The target is a DUF190 domain-containing protein from Burkholderiaceae, and the sequence used here may cover just one domain of it. The binding site spans several beta strands, their neighboring loops and a helical segment.

Target sequence: MERGYQVTFYTQHDRRHGNKLLAEWLMDTLREMGIAGSTMMVCTEGLGHDHELHRYHFRSPHDQPVEVCMVVSEADCERVFRRLDDEEGLALFYARTPVEFGNAGGSQA

The binder is a helical minibinder of 89 residues, starting from this sequence: SEEFKREVRELIALMKKLKENGSLSKKEKKRIKALMANVFQGFAPESREIMFVAARIYESINDPNPDMELLKSYLEWAIGYLEKYLRSQ

Computed backbone of the complex, before any changes:
């Protein structure tokens, strides 16, 4: 069992960074850094219990909200944010939550 | 906490100013971004919707040419959410 953070980056499907969709760029960057605990979720209907949000967010398929989530050690968290700070023009909203994590049933602790 | 509530009230004021005026000063943009980071961090466990709305506002503040109609809609929603929070306290 290891302590670290769950970090959720909140963006939208059509947001770009350079020649890539932002979420795609972020996932590629995390992968290149060896961050194994990342995933992307495209959020559609049923976001929470507030139906008014659906009217504002889903007027176009390109406006769909996207989360990129990573579960990382404290050291990897620092590495990731250092890397993101080096990206010019990146404006990326996030939340960070302390977590305990590990692999169930595997050979590592 | 009372400091958190004070930050929420200040954030609402800046969001209302942005909604009404369509812009904020450089100093106000810096302040609203700091407030958004502090305030919405507290709501992340409670509402995915408010976090996405906050993200769209944050992106628009950093955009030199935002879609103002969409920004005003997100601001209206966020203000309503935060005011409801304050009333429940």
């Amino acid at each position: 069992m290891e302590r670290g953070y769950q970090v959720t980056f909140y963006t939208q499907h059509d947001r770009r960074h350079g020649n890539k969709l932002l979420a795609e760029w972020l996932m590629d960057t995390l992968r290149e850094m060896g961050i194994a605990g990342s995933t992307m979720m495209v959020c559609t209907e049923g976001l929470g219990h507030d139906h008014e949000l659906h009217r504002y967010h889903f007027r176009s398929p390109h406006d769909q909200p996207v989360e990129v989530c990573m579960v990382v050690s404290e050291a990897d968290c620092e590495r990731v944010f250092r890397r993101l700070d080096d990206e010019e023009g990146l404006a990326l909203f996030y939340a960070r939550t302390p977590v305990e994590f590990g692999n169930a049933g595997g050979s590592q602790a | 906490s009372e400091e958190f509530k004070r930050e929420v009230r200040e954030l609402i004021a800046l969001m209302k100013k942005l909604k009404e005026n369509g812009s904020l000063s450089k100093k106000e943009k810096k302040r609203i971004k700091a407030l958004m980071a502090n305030v919405f961090q507290g709501f992340a466990p409670e509402s995915r919707e408010i976090m996405f709305v906050a993200a769209r506002i944050y992106e628009s503040i950093n955009d030199p040419n935002p879609d103002m109609e969409l920004l005003k809609s997100y601001l209206e929603w966020a203000i309503g959410y935060l005011e409801k929070y304050l009333r429940s306290q």

All structures and binding outcomes described here come from computational prediction, and none has been measured. Each mutant is built on the running best and compared with it, beginning with the starting design.

## Mutant 1: positions 48 and 49

Arg48→Asp/Glu49→Val, in binder helix 3, is predicted to destabilize the complex. Arg48 forms a salt bridge with target Glu67, whereas Asp puts a negative charge beside that carboxylate. Val49 settles against target Glu52 and Leu53, where Glu49 only skims the surface. Trading attraction for repulsion is the likely problem, though the edits are not tested separately. The starting design stays.

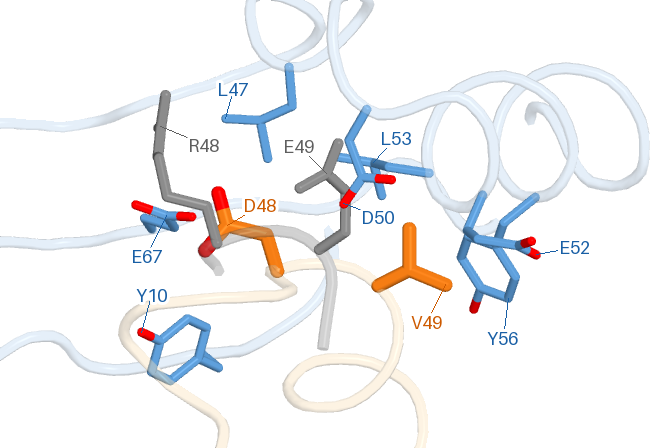
Arg48→Asp/Glu49→Val near target Glu52, Leu53 and Glu67, with old side chains in gray, new ones in orange and target residues in blue. The close-ups each come from a single predicted structure, whose polar contacts are dashed; only those that persist from model to model count as bonds in the text.

## Mutant 2: position 37

Ala37→Ile is favored by the calculation and becomes the running best. From helix 2, alanine hardly reaches target Phe93, while isoleucine lies against both Phe93 and Tyr94. The larger aliphatic side chain probably helps by burying more of this aromatic patch. Nearby, binder Tyr58 picks up target Leu92, and binder Met51 loses its contact with Phe93.

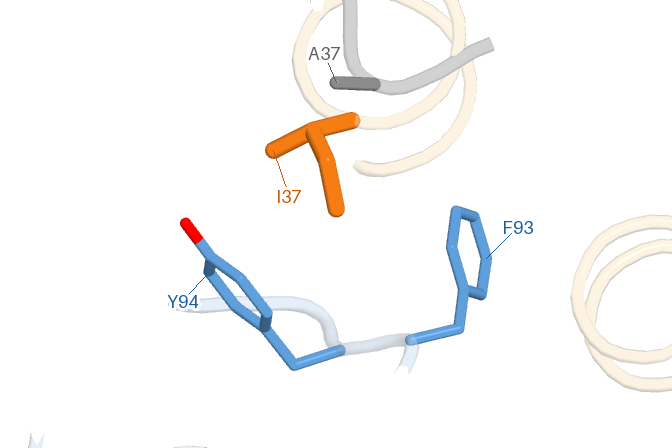
Ala37→Ile beside target Phe93 and Tyr94.

## Mutant 3: position 54

Ala54→Tyr is predicted to destabilize the complex severely, so alanine stays. Its methyl group, on helix 3, sits directly against target Phe93. The mutant cannot be placed on the target with confidence, leaving its contacts unknown. A reasonable inference is that the helix approaches too closely here to admit an aromatic ring.

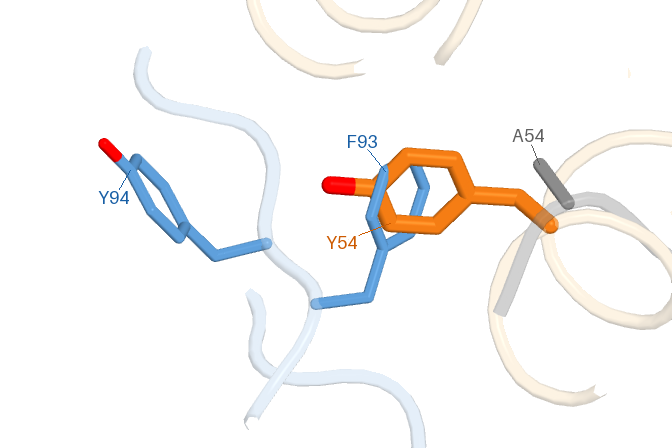
Ala54→Tyr laid onto the earlier design's pose, with target Phe93 and Tyr94.

## Mutant 4: positions 41 and 59

Gln41→Asn/Glu59→Thr is predicted to stabilize the complex, and both edits carry forward. On helix 2, Asn41 keeps glutamine's contact with target Ala95 and its hydrogen bond to the Arg96 backbone. On helix 3, Thr59 replaces glutamate's packing and salt bridge at target Arg15 with hydrogen bonds to Gln12 and Arg15.

Elsewhere, binder Met51 regains target Phe93, binder Glu49 meets target Leu53, and binder Arg56 forms a salt bridge with target Asp63. A compact hydroxyl side chain may suit the polar patch better than a long carboxylate, but neither edit can be credited alone.

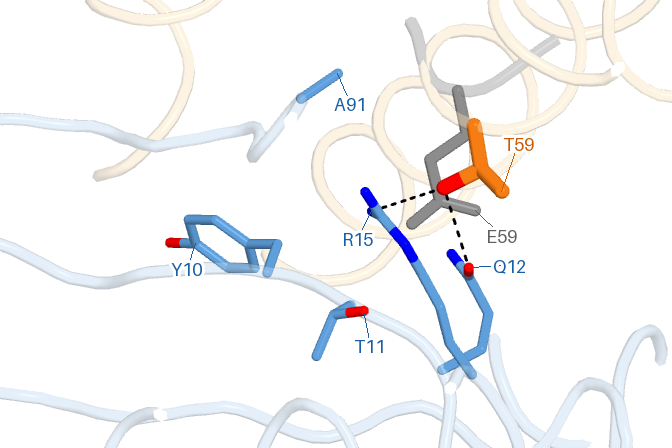
Glu59→Thr with target Gln12, Arg15 and Ala91.

## Mutant 5: positions 5 and 74

Lys5→Leu/Tyr74→Asp is favored by the calculation and takes over as the running best. Position 5, in helix 1, has no lasting target contact as either residue. Tyr74, in helix 4, rests on target His57 and hydrogen bonds to His57 and Asp63, all of which Asp74 gives up.

Binder Asn41 gains a hydrogen bond to the target's Tyr94 backbone, and Thr59 now also packs against target Arg15. Meanwhile, binder Phe52 and Arg56 lose packing with target Leu53 and Gln12, respectively. These mixed changes do not clearly explain the improvement.

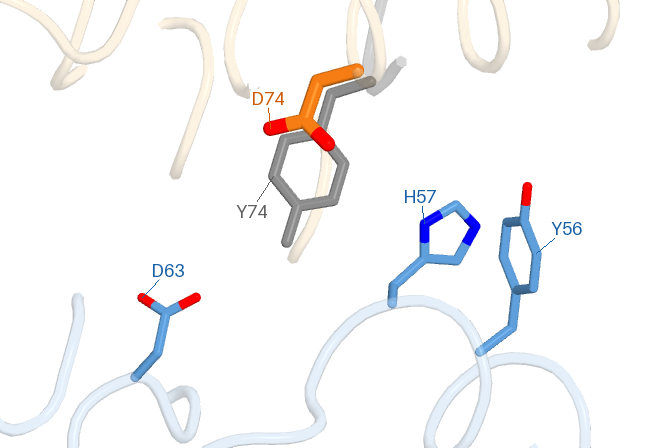
Tyr74→Asp near target Tyr56, His57 and Asp63.

## Mutant 6: position 52

Phe52→Tyr leaves the predicted stability essentially unchanged, and the running best keeps Phe. Either ring extends from helix 3 to cover target Tyr10, Cys43, Pro65 and Glu67. Tyrosine adds a hydrogen bond to Glu67, but the cost of stripping water from the polar groups may cancel the benefit.

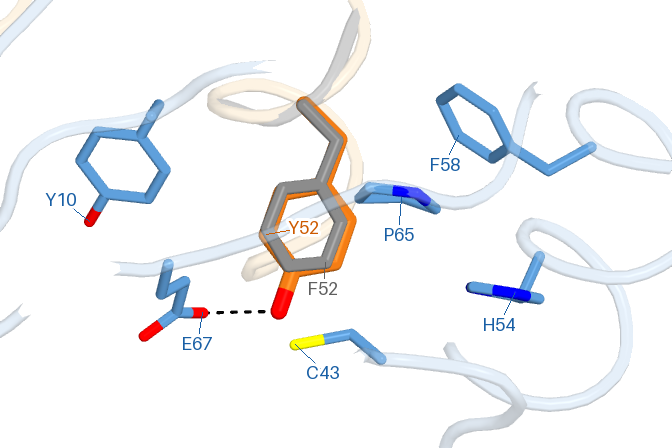
Phe52→Tyr among target Tyr10, Cys43, Pro65 and Glu67.

## Mutant 7: position 58

Tyr58→Val is disfavored by the calculation and is dropped. The helix 3 tyrosine spreads across target Ala91, Leu92 and Phe93, whereas valine only grazes Ala91 and Phe93. Binder Asn62 and Thr59 also lose packing with target Ala91 and Arg15, respectively, and Asn41 loses its bond to target Tyr94. Valine seems unable to cover this loop as the ring does.

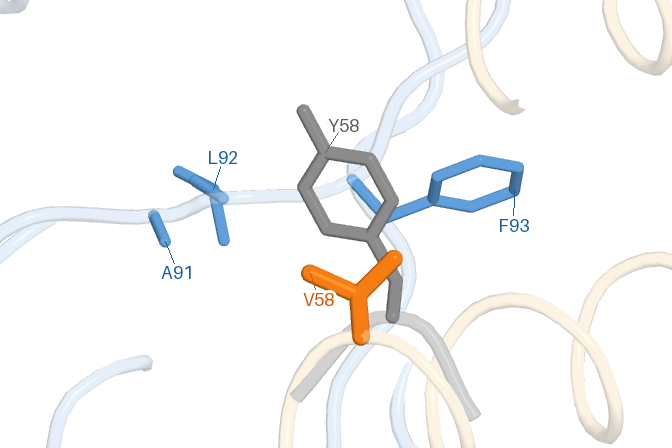
Tyr58→Val facing target Ala91, Leu92 and Phe93.

## Mutant 8: positions 37 and 41

With Ile37→Val/Asn41→Gly, the complex is predicted to be destabilized, and neither edit is kept. Val37 still reaches target Phe93 and Tyr94. Gly41, however, loses the hydrogen bonds to the target backbone at Tyr94 and Arg96 and scarcely meets Ala95. Removing the amide is the more obvious cost, and glycine may also loosen helix 2, but a contribution from valine cannot be excluded.

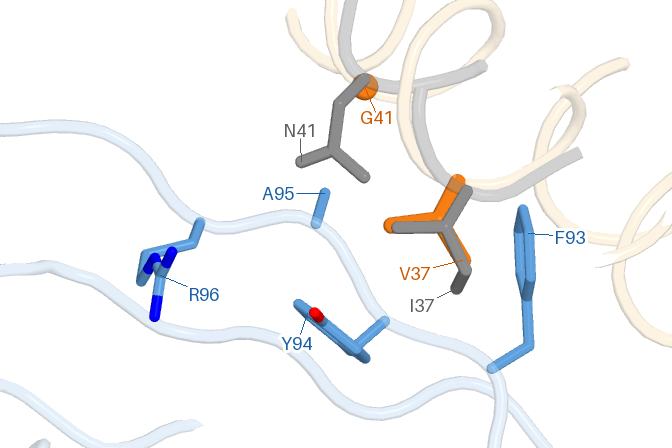
Ile37→Val/Asn41→Gly along target Phe93, Tyr94, Ala95 and Arg96.

## Mutant 9: position 41

Asn41→Trp is predicted to destabilize the complex, so Asn remains. Tryptophan keeps contact with target Ala95 but loses the backbone hydrogen bonds at Tyr94 and Arg96. A new contact between binder Met36 and target Phe93 does not make up the difference. This single edit suggests that the target strand needs a well-placed polar partner, which an amide supplies by both donating and accepting hydrogen bonds.

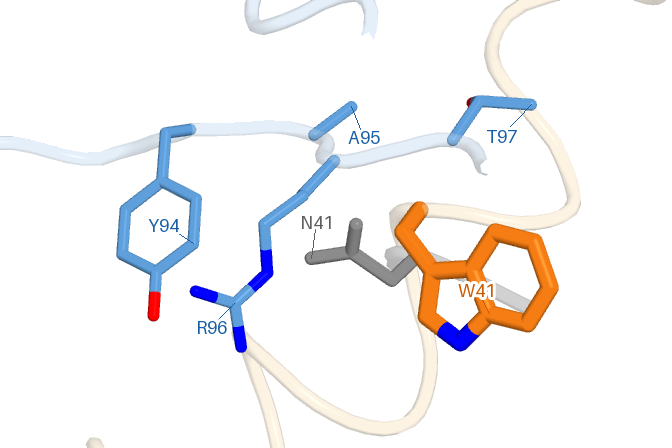
Asn41→Trp beside target Tyr94, Ala95, Arg96 and Thr97.

## Mutant 10: positions 47 and 49

Ser47→Asn/Glu49→Asp is neither favored nor disfavored by the calculation, and the running best stands. Loop position 47 makes no persistent target contact before or after. Asp49 leans on target Leu53, which Glu49 only brushes, while binder Asn41 loses its bond to target Tyr94. The changes may offset one another, or each may matter little.

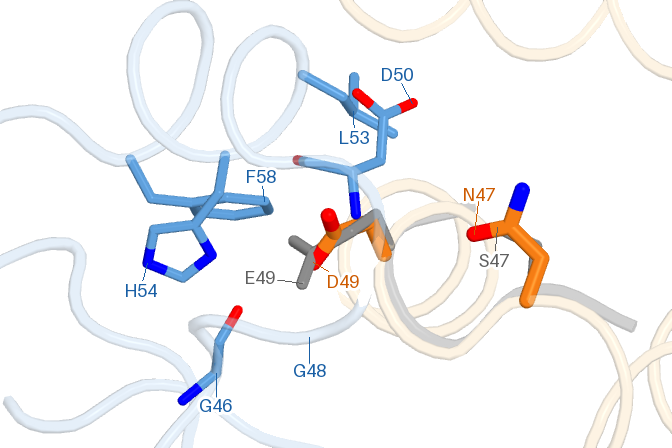
Ser47→Asn/Glu49→Asp near target Asp50, Leu53 and His54.

## Mutant 11: positions 37 and 59

Ile37→Gly/Thr59→Gln is disfavored by the calculation and is set aside. Glycine gives up nearly all of isoleucine's contact with target Phe93 and Tyr94. Gln59 still lies against target Arg15, but exchanges the hydrogen bonds to Gln12 and Arg15 for bonding to the Ala91 backbone.

Binder Met36 gains contact with target Phe93 and Arg56 bonds to target His57, while Asn41 loses its bond to target Tyr94. Uncovering the aromatic patch is a plausible cause, given the earlier advantage of Ile over Ala, though Gln59 may share the blame.

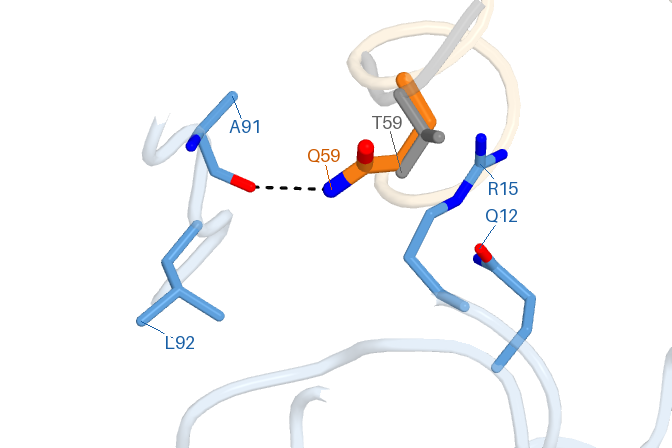
Thr59→Gln with target Gln12, Arg15, Ala91 and Leu92.

## Mutant 12: positions 37 and 59

Ile37→Gly/Thr59→Glu is predicted to destabilize the complex by a large margin and is not kept. Gly37 again leaves the aromatic patch, with the same shifts at binder Met36 and Asn41. Glu59 packs against target Arg15, forms a salt bridge with it and hydrogen bonds to Thr11, but lacks threonine's bond to Gln12.

This mutant differs from the previous one only at position 59, so Glu appears less suitable than Gln, at least alongside Gly37. Partly burying a carboxylate may cost more than the salt bridge returns.

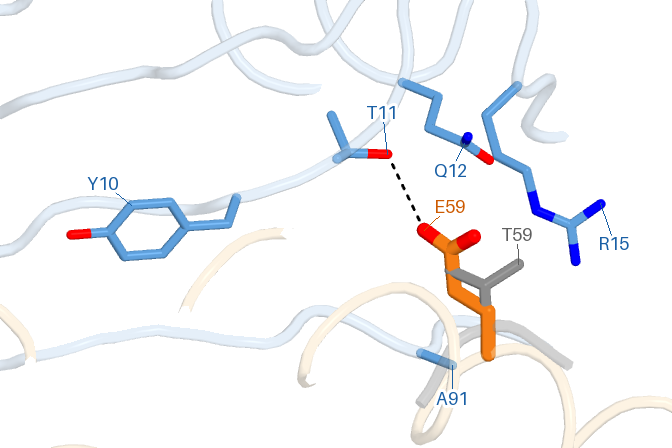
Thr59→Glu with target Thr11, Gln12 and Arg15.

## Mutant 13: position 58

Tyr58→Leu is disfavored by the calculation, leaving Tyr in place. Leucine reaches the same target residues, Ala91, Leu92 and Phe93, so the contacts alone do not explain the result. Taken with valine, it suggests that a broad, flat ring fits this loop better than a branched aliphatic group.

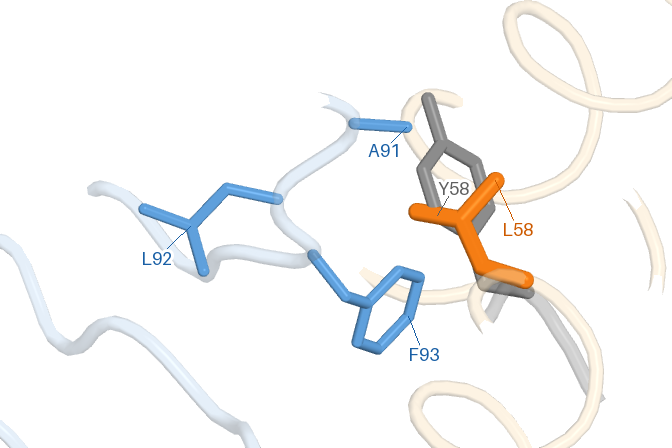
Tyr58→Leu facing target Ala91, Leu92 and Phe93.

## Mutant 14: positions 37 and 55

For Ile37→Met/Ala55→Val, the prediction is a destabilized complex, and the running best is unchanged. Met37 keeps target Phe93 but trades Tyr94 for Ala91 and Leu92. On helix 3, Val55 adds target Thr11 and Gln12 to alanine's contacts with Tyr10 and Phe93.

Binder Asn41 shifts along the target, leaving Ala95 and Arg96 to pack against Tyr94 and bond to the Leu92 backbone. Binder Tyr58 loses Leu92. Either the extra bulk at 55 or the longer reach at 37 could be nudging the helices out of their preferred position.

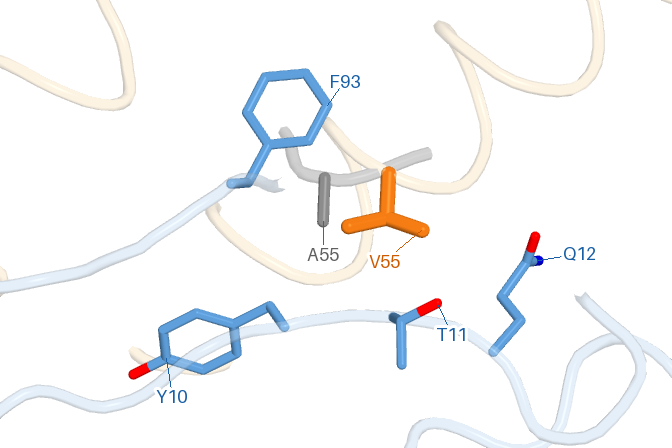
Ala55→Val among target Tyr10, Thr11, Gln12 and Phe93.

## Mutant 15: positions 47 and 49

Ser47→Thr/Glu49→Pro is predicted to destabilize the complex and does not carry forward. Thr47, like serine, has no lasting target contact. Pro49 sits against target Leu53 more fully than glutamate does, and binder Val53 joins it there. The added packing does not account for the decline. Proline may distort the early part of helix 3, or threonine may alter the preceding loop.

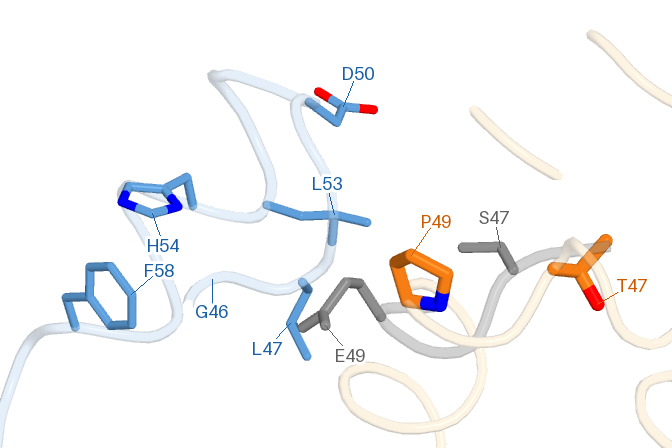
Ser47→Thr/Glu49→Pro near target Leu47, Asp50, Leu53 and His54.

## Mutant 16: position 44

Ala44→Ser makes no appreciable difference to predicted stability, and Ala is retained. Neither side chain engages the target steadily from this spot on helix 2, so the added hydroxyl presumably has little to gain or disrupt.

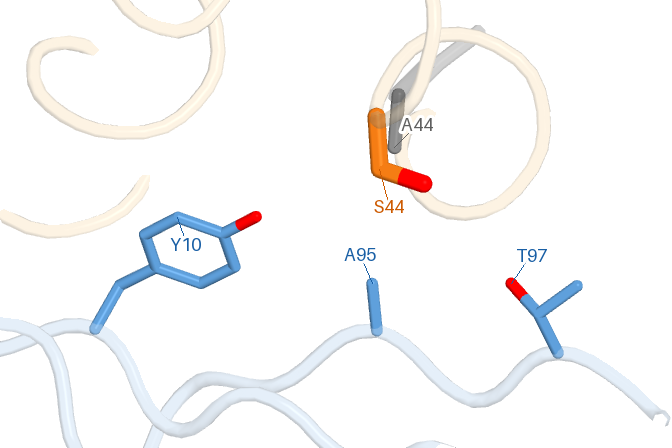
Ala44→Ser with target Tyr10, Ala95 and Thr97.

## The overall best and what the target wants

The best design is mutant 5, which carries Lys5→Leu/Ala37→Ile/Gln41→Asn/Glu59→Thr/Tyr74→Asp. The calculation strongly favors it over the start, and its interface is predicted with confidence.

Final sequence: SEEFLREVRELIALMKKLKENGSLSKKEKKRIKALMINVFNGFAPESREIMFVAARIYTSINDPNPDMELLKSDLEWAIGYLEKYLRSQ

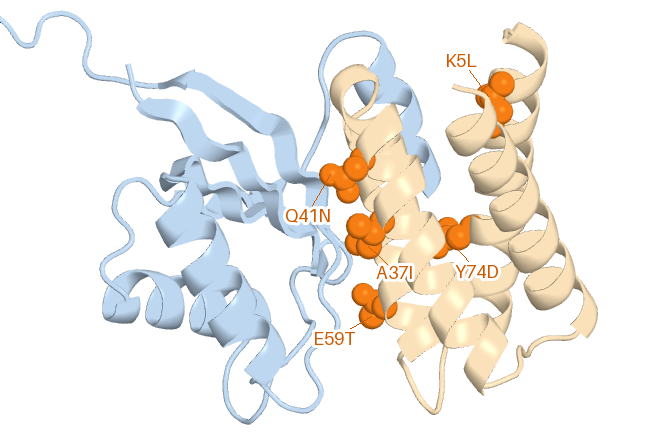
The whole final complex, with the target in pale blue, the binder in pale orange and side chains that differ from the start as orange spheres.

The predictions favor a binder whose helices 2 and 3 fit closely around target Phe93 and Tyr10. That means a sizable aliphatic residue such as Ile at binder position 37, Tyr at 58, and Phe or Tyr at 52. Position 54 is best kept small, and probably 55 too. Binder Phe40 and Met51 complete this patch, while Arg56, Asn62 and Trp77 make further contacts, although none of these is varied here.

Around that core, the favored designs use short, neutral polar side chains: Asn41 against the target backbone at Tyr94 and Arg96, and Thr59 against target Gln12 and Arg15. They also keep Arg48 opposite target Glu67, though the evidence at 48 and 59 comes from paired edits.

The calculations argue against bulk at binder position 54, glycine at 37, and losing either the amide at 41 or the ring at 58. Acids at 48 or 59 and proline at 49 also look risky. An extra hydrogen bond or salt bridge does not by itself ensure better predicted binding, and on this surface the fit of each side chain appears to matter more.